Interviewer: The target is flavodoxin from Lacticaseibacillus: MADIIVFSLTSPNWRDGVVQETTVGNTALVAAKLSATLAAPVQWLTAADPYPAAYEALVARAKQELASGNWPALAEPVPQLTGRHVFLGFPIWNGDVPPLVQQWLSQTAMQGVTVSPFVTHEGSGLGNSMATLHRLLPANQVTRGLAIRGGRADKSDTALANWLACTKCEMEETK

The starting nanobody is: EVQLVESGGGLVQAGGSLRLSCVASGITLSNRFMAWYRQPPGNERDWVATIRSSGTEYADSVKGRFTVSRDNAKNTLYLQMNSLEPEDTATYYCWDVNTAIWGQGTLVTVSS

Predicted complex (target, then binder):
């Protein structure tokens, strides 16, 4: 059974215009396609203290969280794993994994879990995210990541299908 | 500023035990994501153990022999090493995952 865990500023808890500030819907669009393909629901990572609507304030806060190592708290309900395979979706922030995603990984029981990351980006590709995931998950299999440019999220069907096939093959190789 | 200071290393006979300590300042260890790594002579650093708020994880080579724990009142992370083998010889490092800061390490030598 695979879980789909996603951070996107278009999560169901957005209300006060934040939805329109960023690469809104890009990671959520890819997640919706994955959810439909796997017939599995998306669980959303949401900050307890919502990110600001203004882009510059959002970027400044994210940089501070990463530099200080004081990662943000997750809002309830916190996503729970139901299986041993997680598709983990997030936008690339500052070339890396957003601090809220890092927080969820730091507090979640990950024993025996395989992680398959998919990201949206505006030019960085995966950035440093694979190195960060390996650092956060030293006991886990982390399969190859999918990187989708944000402006092409609605055209991601073929890339997603190919990536899913590769992911299935990689997991069967016992790495 | 985050600082991590390891201690408790030394020479021990195979089959013996040691407890390593890592005292933290600049952070609070309660529920903090921390790790132990080791670097055998002439080799790369290898992951040993992780402690998360949700529990602990161990490399296969040490599972059942090593236990990580913490004492929140002393802001100290521990690595209890039992049934030591010569291949456990290494410099042991404490690591704060959030800031990526390493301690200076403590040498453990296991003689046969």
């Amino acid at each position: 059974m695979a879980d789909i865990i996603v951070f996107s500023l278009t999560s169901p808890n957005w209300r006060d215009g934040v939805v329109q500030e960023t690469t809104v819907g890009n990671t959520a669009l890819v997640a919706a396609k994955l959810s439909a393909t796997l017939a599995a629901p998306v669980q959303w990572l949401t900050a307890a203290d919502p990110y600001p609507a203004a882009y510059e304030a959002l970027v400044a806060r994210a940089k501070q969280e990463l530099a200080s190592g004081n990662w943000p708290a997750l809002a309830e309900p916190v996503p729970q794993l139901t299986g041993r395979h997680v598709f983990l979706g997030f936008p690339i922030w500052n070339g890396d994994v957003p601090p809220l995603v890092q927080q969820w990984l730091s507090q979640t029981a990950m024993q025996g879990v395989t992680v398959s990351p998919f990201v949206t980006h505006e030019g960085s590709g995966l950035g440093n995210s694979m190195a960060t995931l390996h650092r956060l998950l030293p006991a886990n299999q982390v399969t190859r990541g999918l990187a989708i440019r944000g402006g092409r999220a609605d055209k991601s069907d073929t890339a997603l299908a190919n990536w899913l096939a590769c992911t299935k093959c990689e997991m069967e190789e016992t790495k | 500023e985050v600082q991590l200071v390891e201690s408790g290393g030394g020479l021990v006979q195979a089959g013996g035990s040691l407890r390593l300590s890592c005292v933290a300042s600049g952070i609070t260890l309660s529920n903090r994501f921390m790790a132990w790594y080791r670097q055998p002579p002439g080799n790369e650093r290898d992951w040993v153990a992780t402690i998360r708020s949700s529990g602990t994880e161990y490399a296969d080579s040490v599972k059942g022999r090593f236990t990580v724990s913490r004492d929140n009142a002393k802001n100290t992370l521990y690595l209890q090493m039992n049934s030591l083998e010569p291949e456990d010889t290494a410099t042991y490092y404490c690591w704060d995952v959030n800031t990526a800061i390493w301690g200076q390490g403590t040498l453990v030598t296991v003689s046969s």

Designer: All the structures and binding outcomes we discuss come from a prediction model, and none is measured.

Interviewer: Numbering each chain sequentially, the first candidate is F33V/V97A. How does it fare?

Designer: It is expected to enhance affinity and becomes the best design so far. In CDR1, F33 lies against the target's S106 and L136, while the smaller valine keeps only S106. In CDR3, position 97 trades a faint contact with the target's R135 for one with W71, still brushing L136. Less bulk may help the loops settle, but neither substitution can be credited alone.

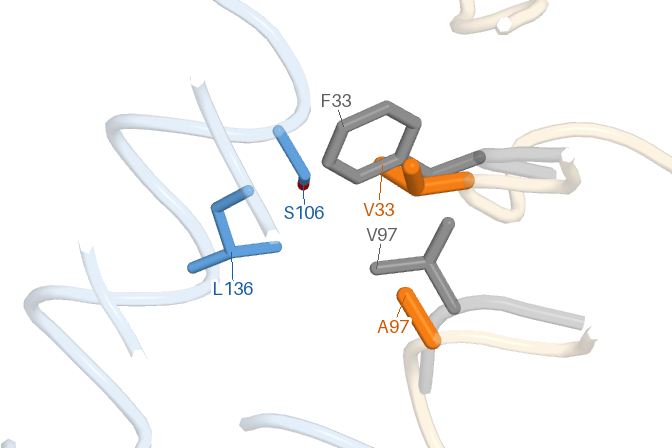
F33V/V97A near the target's S106 and L136, with old side chains gray, new ones orange and target residues blue. Throughout, dashed lines are the polar contacts of just the one model drawn; the text counts only contacts that most of the models share.

Interviewer: What about E57M, in CDR2?

Designer: That is expected to reduce affinity sharply, so E57 stays. Glutamate rests against the target's A139. Methionine reaches P138 too, while the binder's S54 loses contact with the target's A109. The contacts don't explain so large a drop, though the negative charge may matter.

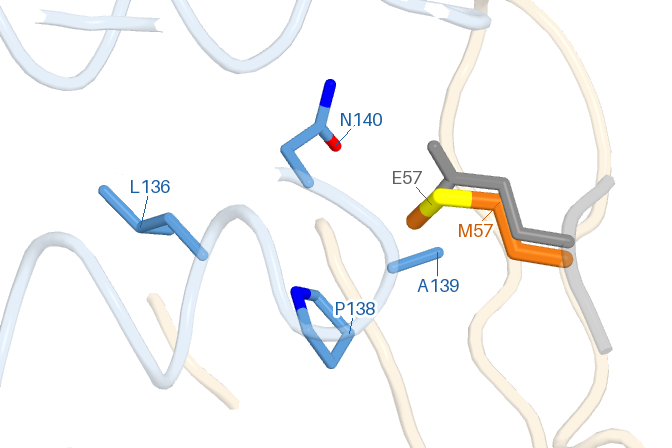
E57M beside the target's L136, P138, A139 and N140.

Interviewer: And L29I, in CDR1?

Designer: Predicted affinity is about the same, and L29 is kept. Neither of these similar hydrophobic residues makes lasting contact with the target.

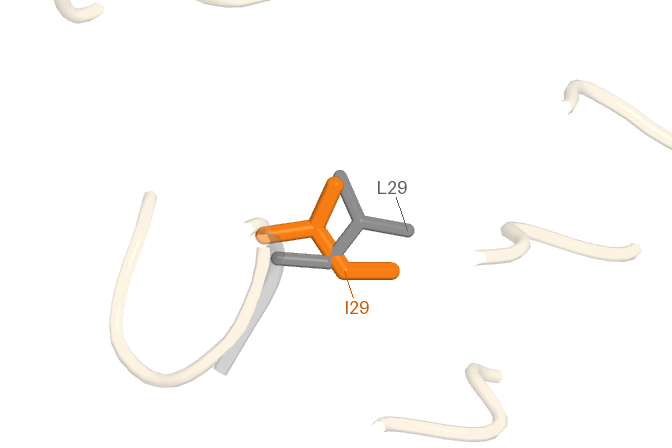
L29I, with no target residue close enough to draw.

Interviewer: What does T99L do in CDR3?

Designer: This candidate is expected to be a stronger binder and is carried forward. Threonine only grazes the target's S68 and G69, whereas leucine sits against both. Its longer nonpolar side chain probably covers that surface better. New hydrogen bonds also link the binder's R32 to the target's G69 backbone, and the binder's A97 backbone to the target's R135.

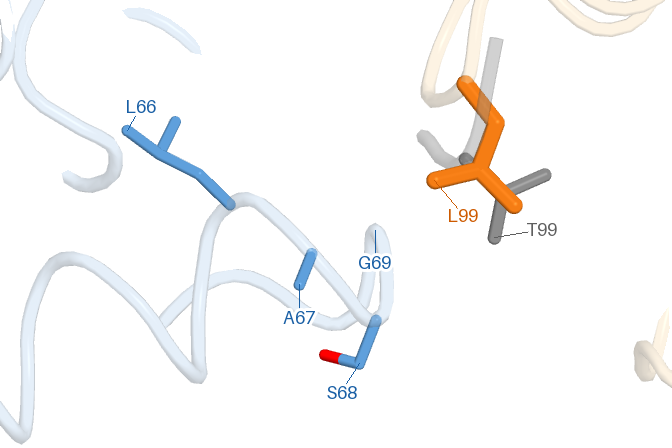
T99L alongside the target's L66, A67, S68 and G69.

Interviewer: Next is R32H, in CDR1.

Designer: Affinity is expected to hold roughly steady, so R32 remains. Arginine hydrogen-bonds to the target's N70 and the G69 backbone. Histidine does likewise and also leans on G69, suggesting that a different polar group can fill the role.

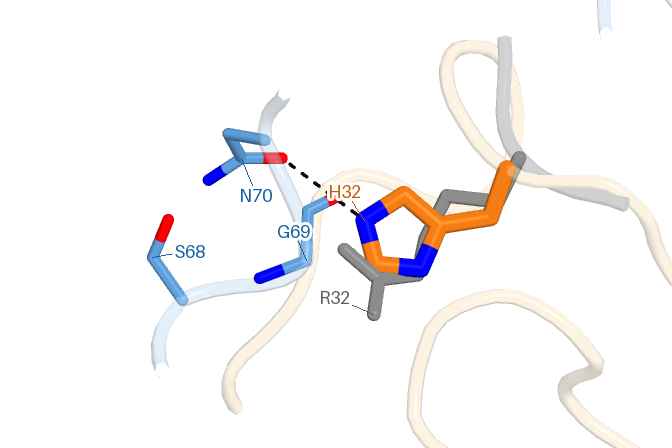
R32H near the target's S68, G69 and N70.

Interviewer: And R32K?

Designer: It is expected to be a much weaker binder and is dropped. Lysine merely skims the target's G69 and N70, losing arginine's hydrogen bonds, and the binder's A97 loses its bond to the target's R135. Lysine preserves the charge, so the shape of the bonding group seems to matter more.

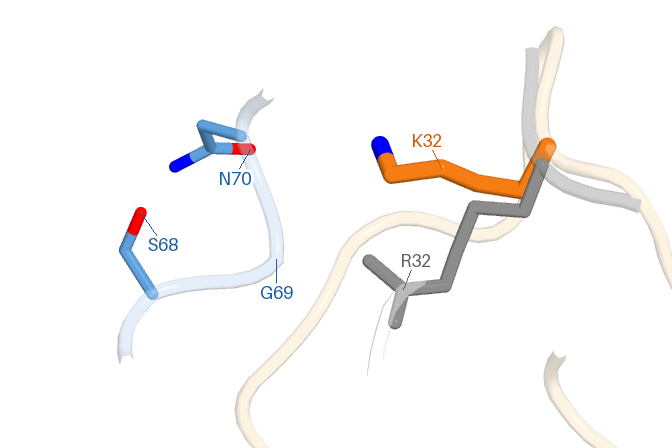
R32K near the target's S68, G69 and N70.

Interviewer: What happens with V33L?

Designer: Leucine is expected to enhance affinity, giving a new best design so far. By now V33 touches both S106 and L136 on the target, and leucine keeps those partners. It may fill the space more snugly, but the contacts don't show why it helps. Some are even lost, including the hydrogen bond from the binder's R32 to the target's N70.

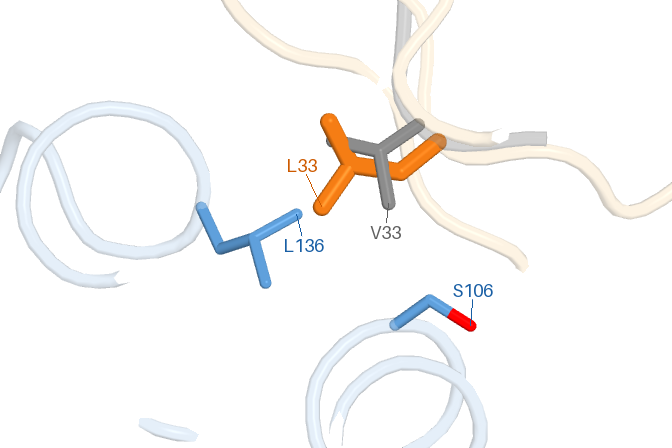
V33L beside the target's S106 and L136.

Interviewer: How about L33V/R52K?

Designer: The pair is expected to reduce affinity and is set aside. Valine keeps leucine's partners. In CDR2, R52 hydrogen-bonds to the target backbone at L105 and L136, while lysine holds the L136 bond and rests on S106. Arginine's broad tip probably bridges those sites better, but returning to valine could itself account for the decline.

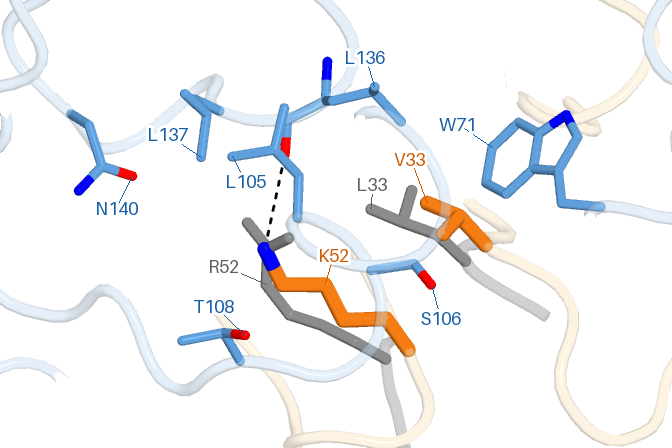
L33V/R52K with the target's W71, L105, S106, T108, L136, L137 and N140.

Interviewer: Then comes L33H/S53L.

Designer: Together they are expected to make a stronger binder, and both are kept. Histidine retains leucine's contacts, reaches the target's W71 and hydrogen-bonds to S106, as suits a polar ring. In CDR2, S53 hardly meets the target's S106 and Q107. Leucine nestles against both and hydrogen-bonds to S106 through its backbone, and the binder's S54 now bonds to S106 too. Either substitution, or both, could supply the gain.

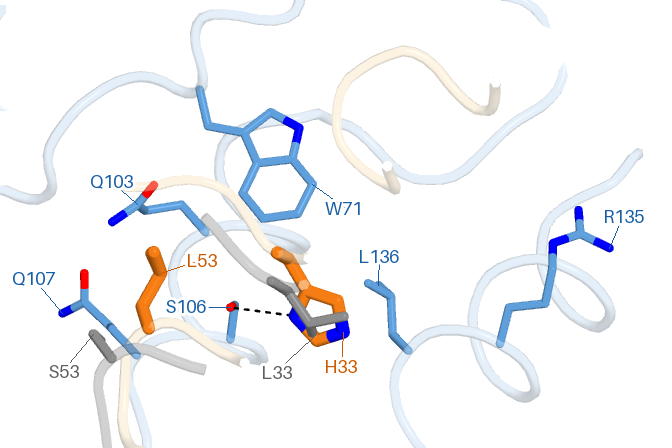
L33H/S53L among the target's W71, Q103, S106, Q107, R135 and L136.

Interviewer: What of W95Y/N98M, both in CDR3?

Designer: They are expected to reduce affinity greatly, and neither is kept. Tyrosine lies against the target's R135 as tryptophan does, though with a smaller ring. N98 touches the target's G69 and W71 and hydrogen-bonds to the G69 backbone. Methionine lacks that amide and keeps only W71. The binder's L53 also loses its bonds to the target's S106, so the damage may spread, though I can't assign it to one substitution.

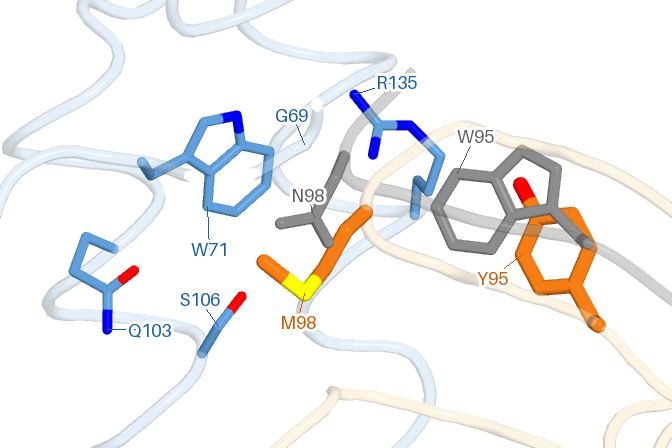
W95Y/N98M with the target's G69, W71, Q103, S106 and R135.

Interviewer: And L53R/L99P?

Designer: A far weaker binder is expected, so both leucines stay. Arginine gives up the close fit and backbone bonding at the target's S106, only brushing Q103 and Q107. Proline replaces leucine's firm contact with the target's G69 with glancing ones there and at L66 and A67. A long charged chain and a rigid ring could each disturb a loop, and their effects can't be separated.

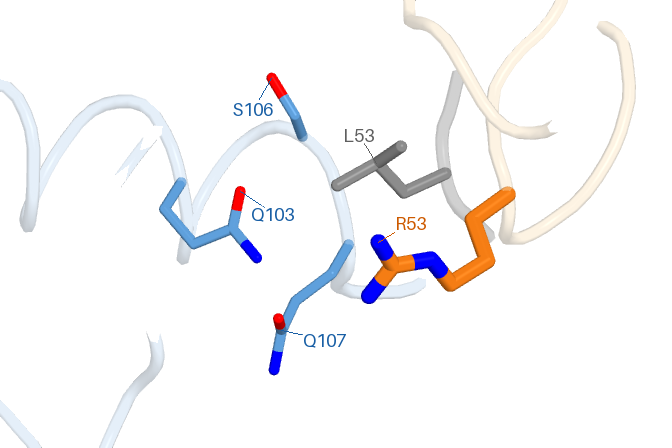
L53R near the target's Q103, S106 and Q107.

Interviewer: Where does R32S/L53S land?

Designer: It is expected to be a weaker binder and goes no further. R32 by now only skims the target's S68, G69 and N70, and serine makes no lasting contact. At 53, serine hydrogen-bonds to the target's S106 backbone but lacks leucine's snug fit against S106 and Q107, perhaps being too small. The binder's R52 also loses its bond to the target's L136. Either substitution could be responsible.

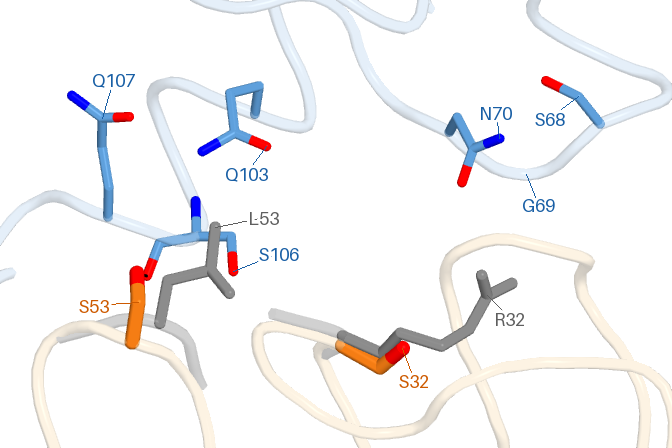
R32S/L53S with the target's S68, G69, N70, Q103, S106 and Q107.

Interviewer: What about R32L alone?

Designer: Leucine is expected to reduce affinity severely, so arginine stays. Only light contacts vanish at 32, which explains little. However, the binder's H33 loses the target's W71, and the binder's R52 loses its bond to the target's L136. Position 32 may help hold other interface residues in place.

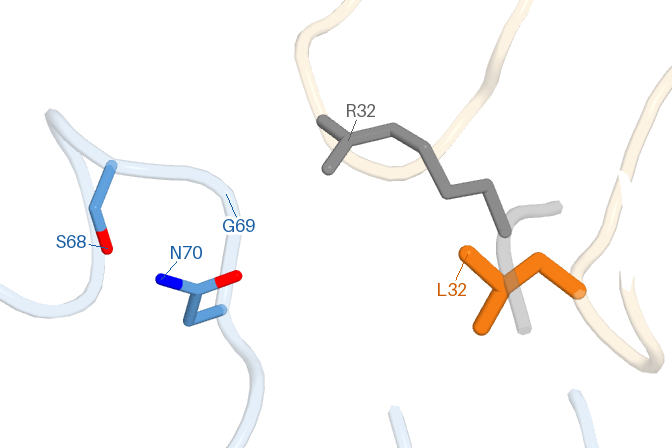
R32L near the target's S68, G69 and N70.

Interviewer: How does L53Y compare?

Designer: This one is expected to be a weaker binder, and L53 is retained. Tyrosine keeps contact with the target's Q107 but loses the fit and hydrogen bonds at S106. The binder's S54 and R52 lose their bonds to the target's S106 and L136, respectively. The large ring probably shifts CDR2.

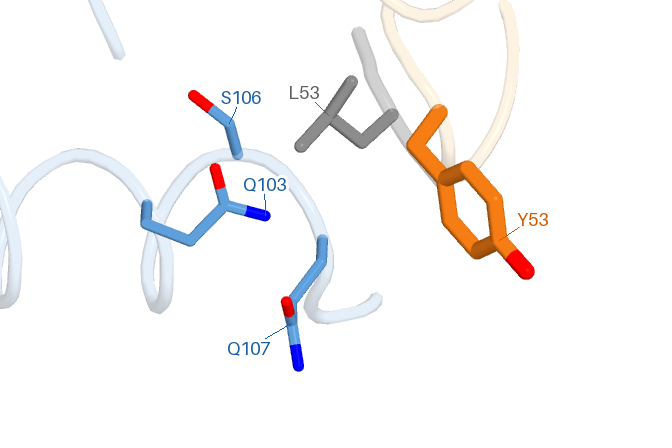
L53Y beside the target's Q103, S106 and Q107.

Interviewer: And S54N, next door in CDR2?

Designer: Little change in affinity is expected, and serine stays. Asparagine keeps the contact with the target's Q107 and the hydrogen bond to the T108 backbone, but drops serine's bonds to S106. Those particular bonds appear dispensable.

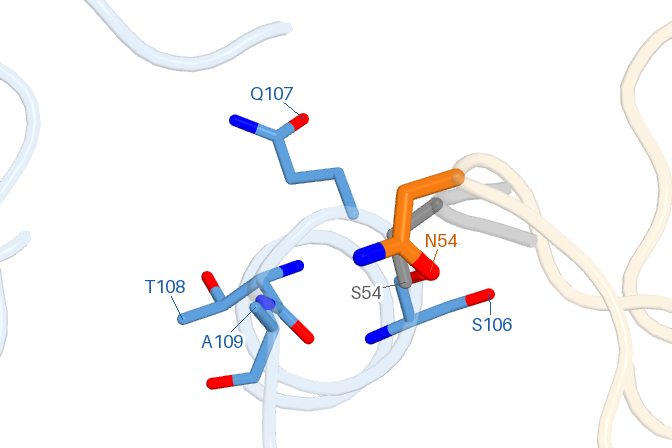
S54N with the target's S106, Q107, T108 and A109.

Interviewer: What does L53I do?

Designer: It is expected to leave affinity essentially unchanged, so leucine remains. Isoleucine reproduces the fit against the target's S106 and Q107 and the backbone bonding to S106, suggesting that either medium aliphatic side chain suits this spot.

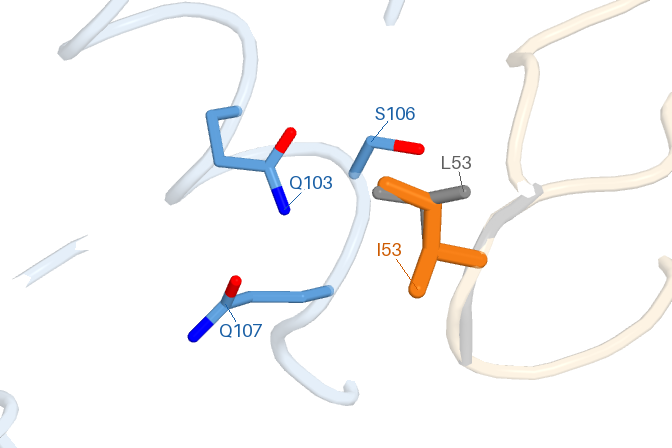
L53I beside the target's Q103, S106 and Q107.

Interviewer: Which design is best overall?

Designer: The one carrying F33H/S53L/V97A/T99L. It is expected to be a much stronger binder than the start, and its interface is predicted with confidence: EVQLVESGGGLVQAGGSLRLSCVASGITLSNRHMAWYRQPPGNERDWVATIRLSGTEYADSVKGRFTVSRDNAKNTLYLQMNSLEPEDTATYYCWDANLAIWGQGTLVTVSS

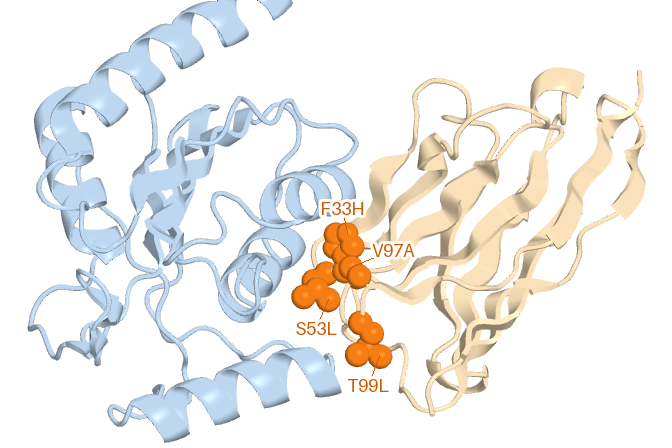
The final complex, with the target pale blue, the binder pale orange and side chains that differ from the start as orange spheres.

Interviewer: So what does this target want from a binder?

Designer: The predictions favor a close fit around its S106, W71 and L136, with hydrogen bonds to its exposed backbone. On the binder, that means a polar ring, histidine, at 33 and a medium aliphatic residue at 53. R52 bonds to the target backbone at L105 and L136, and serine or asparagine at 54 bonds to that of T108.

In CDR3, the favored design has a small A97 by the target's W71, with N98's amide and the nonpolar L99 at G69. The binder's aromatic W95 covers the target's R135, and framework W47, never varied, covers P138 and A139.

The predictions also favor arginine or histidine at 32 and glutamate at 57. They argue against lysine or leucine at 32, tyrosine at 53 and methionine at 57. The remaining setbacks come from paired substitutions, so they counsel caution with those combinations without singling out one residue.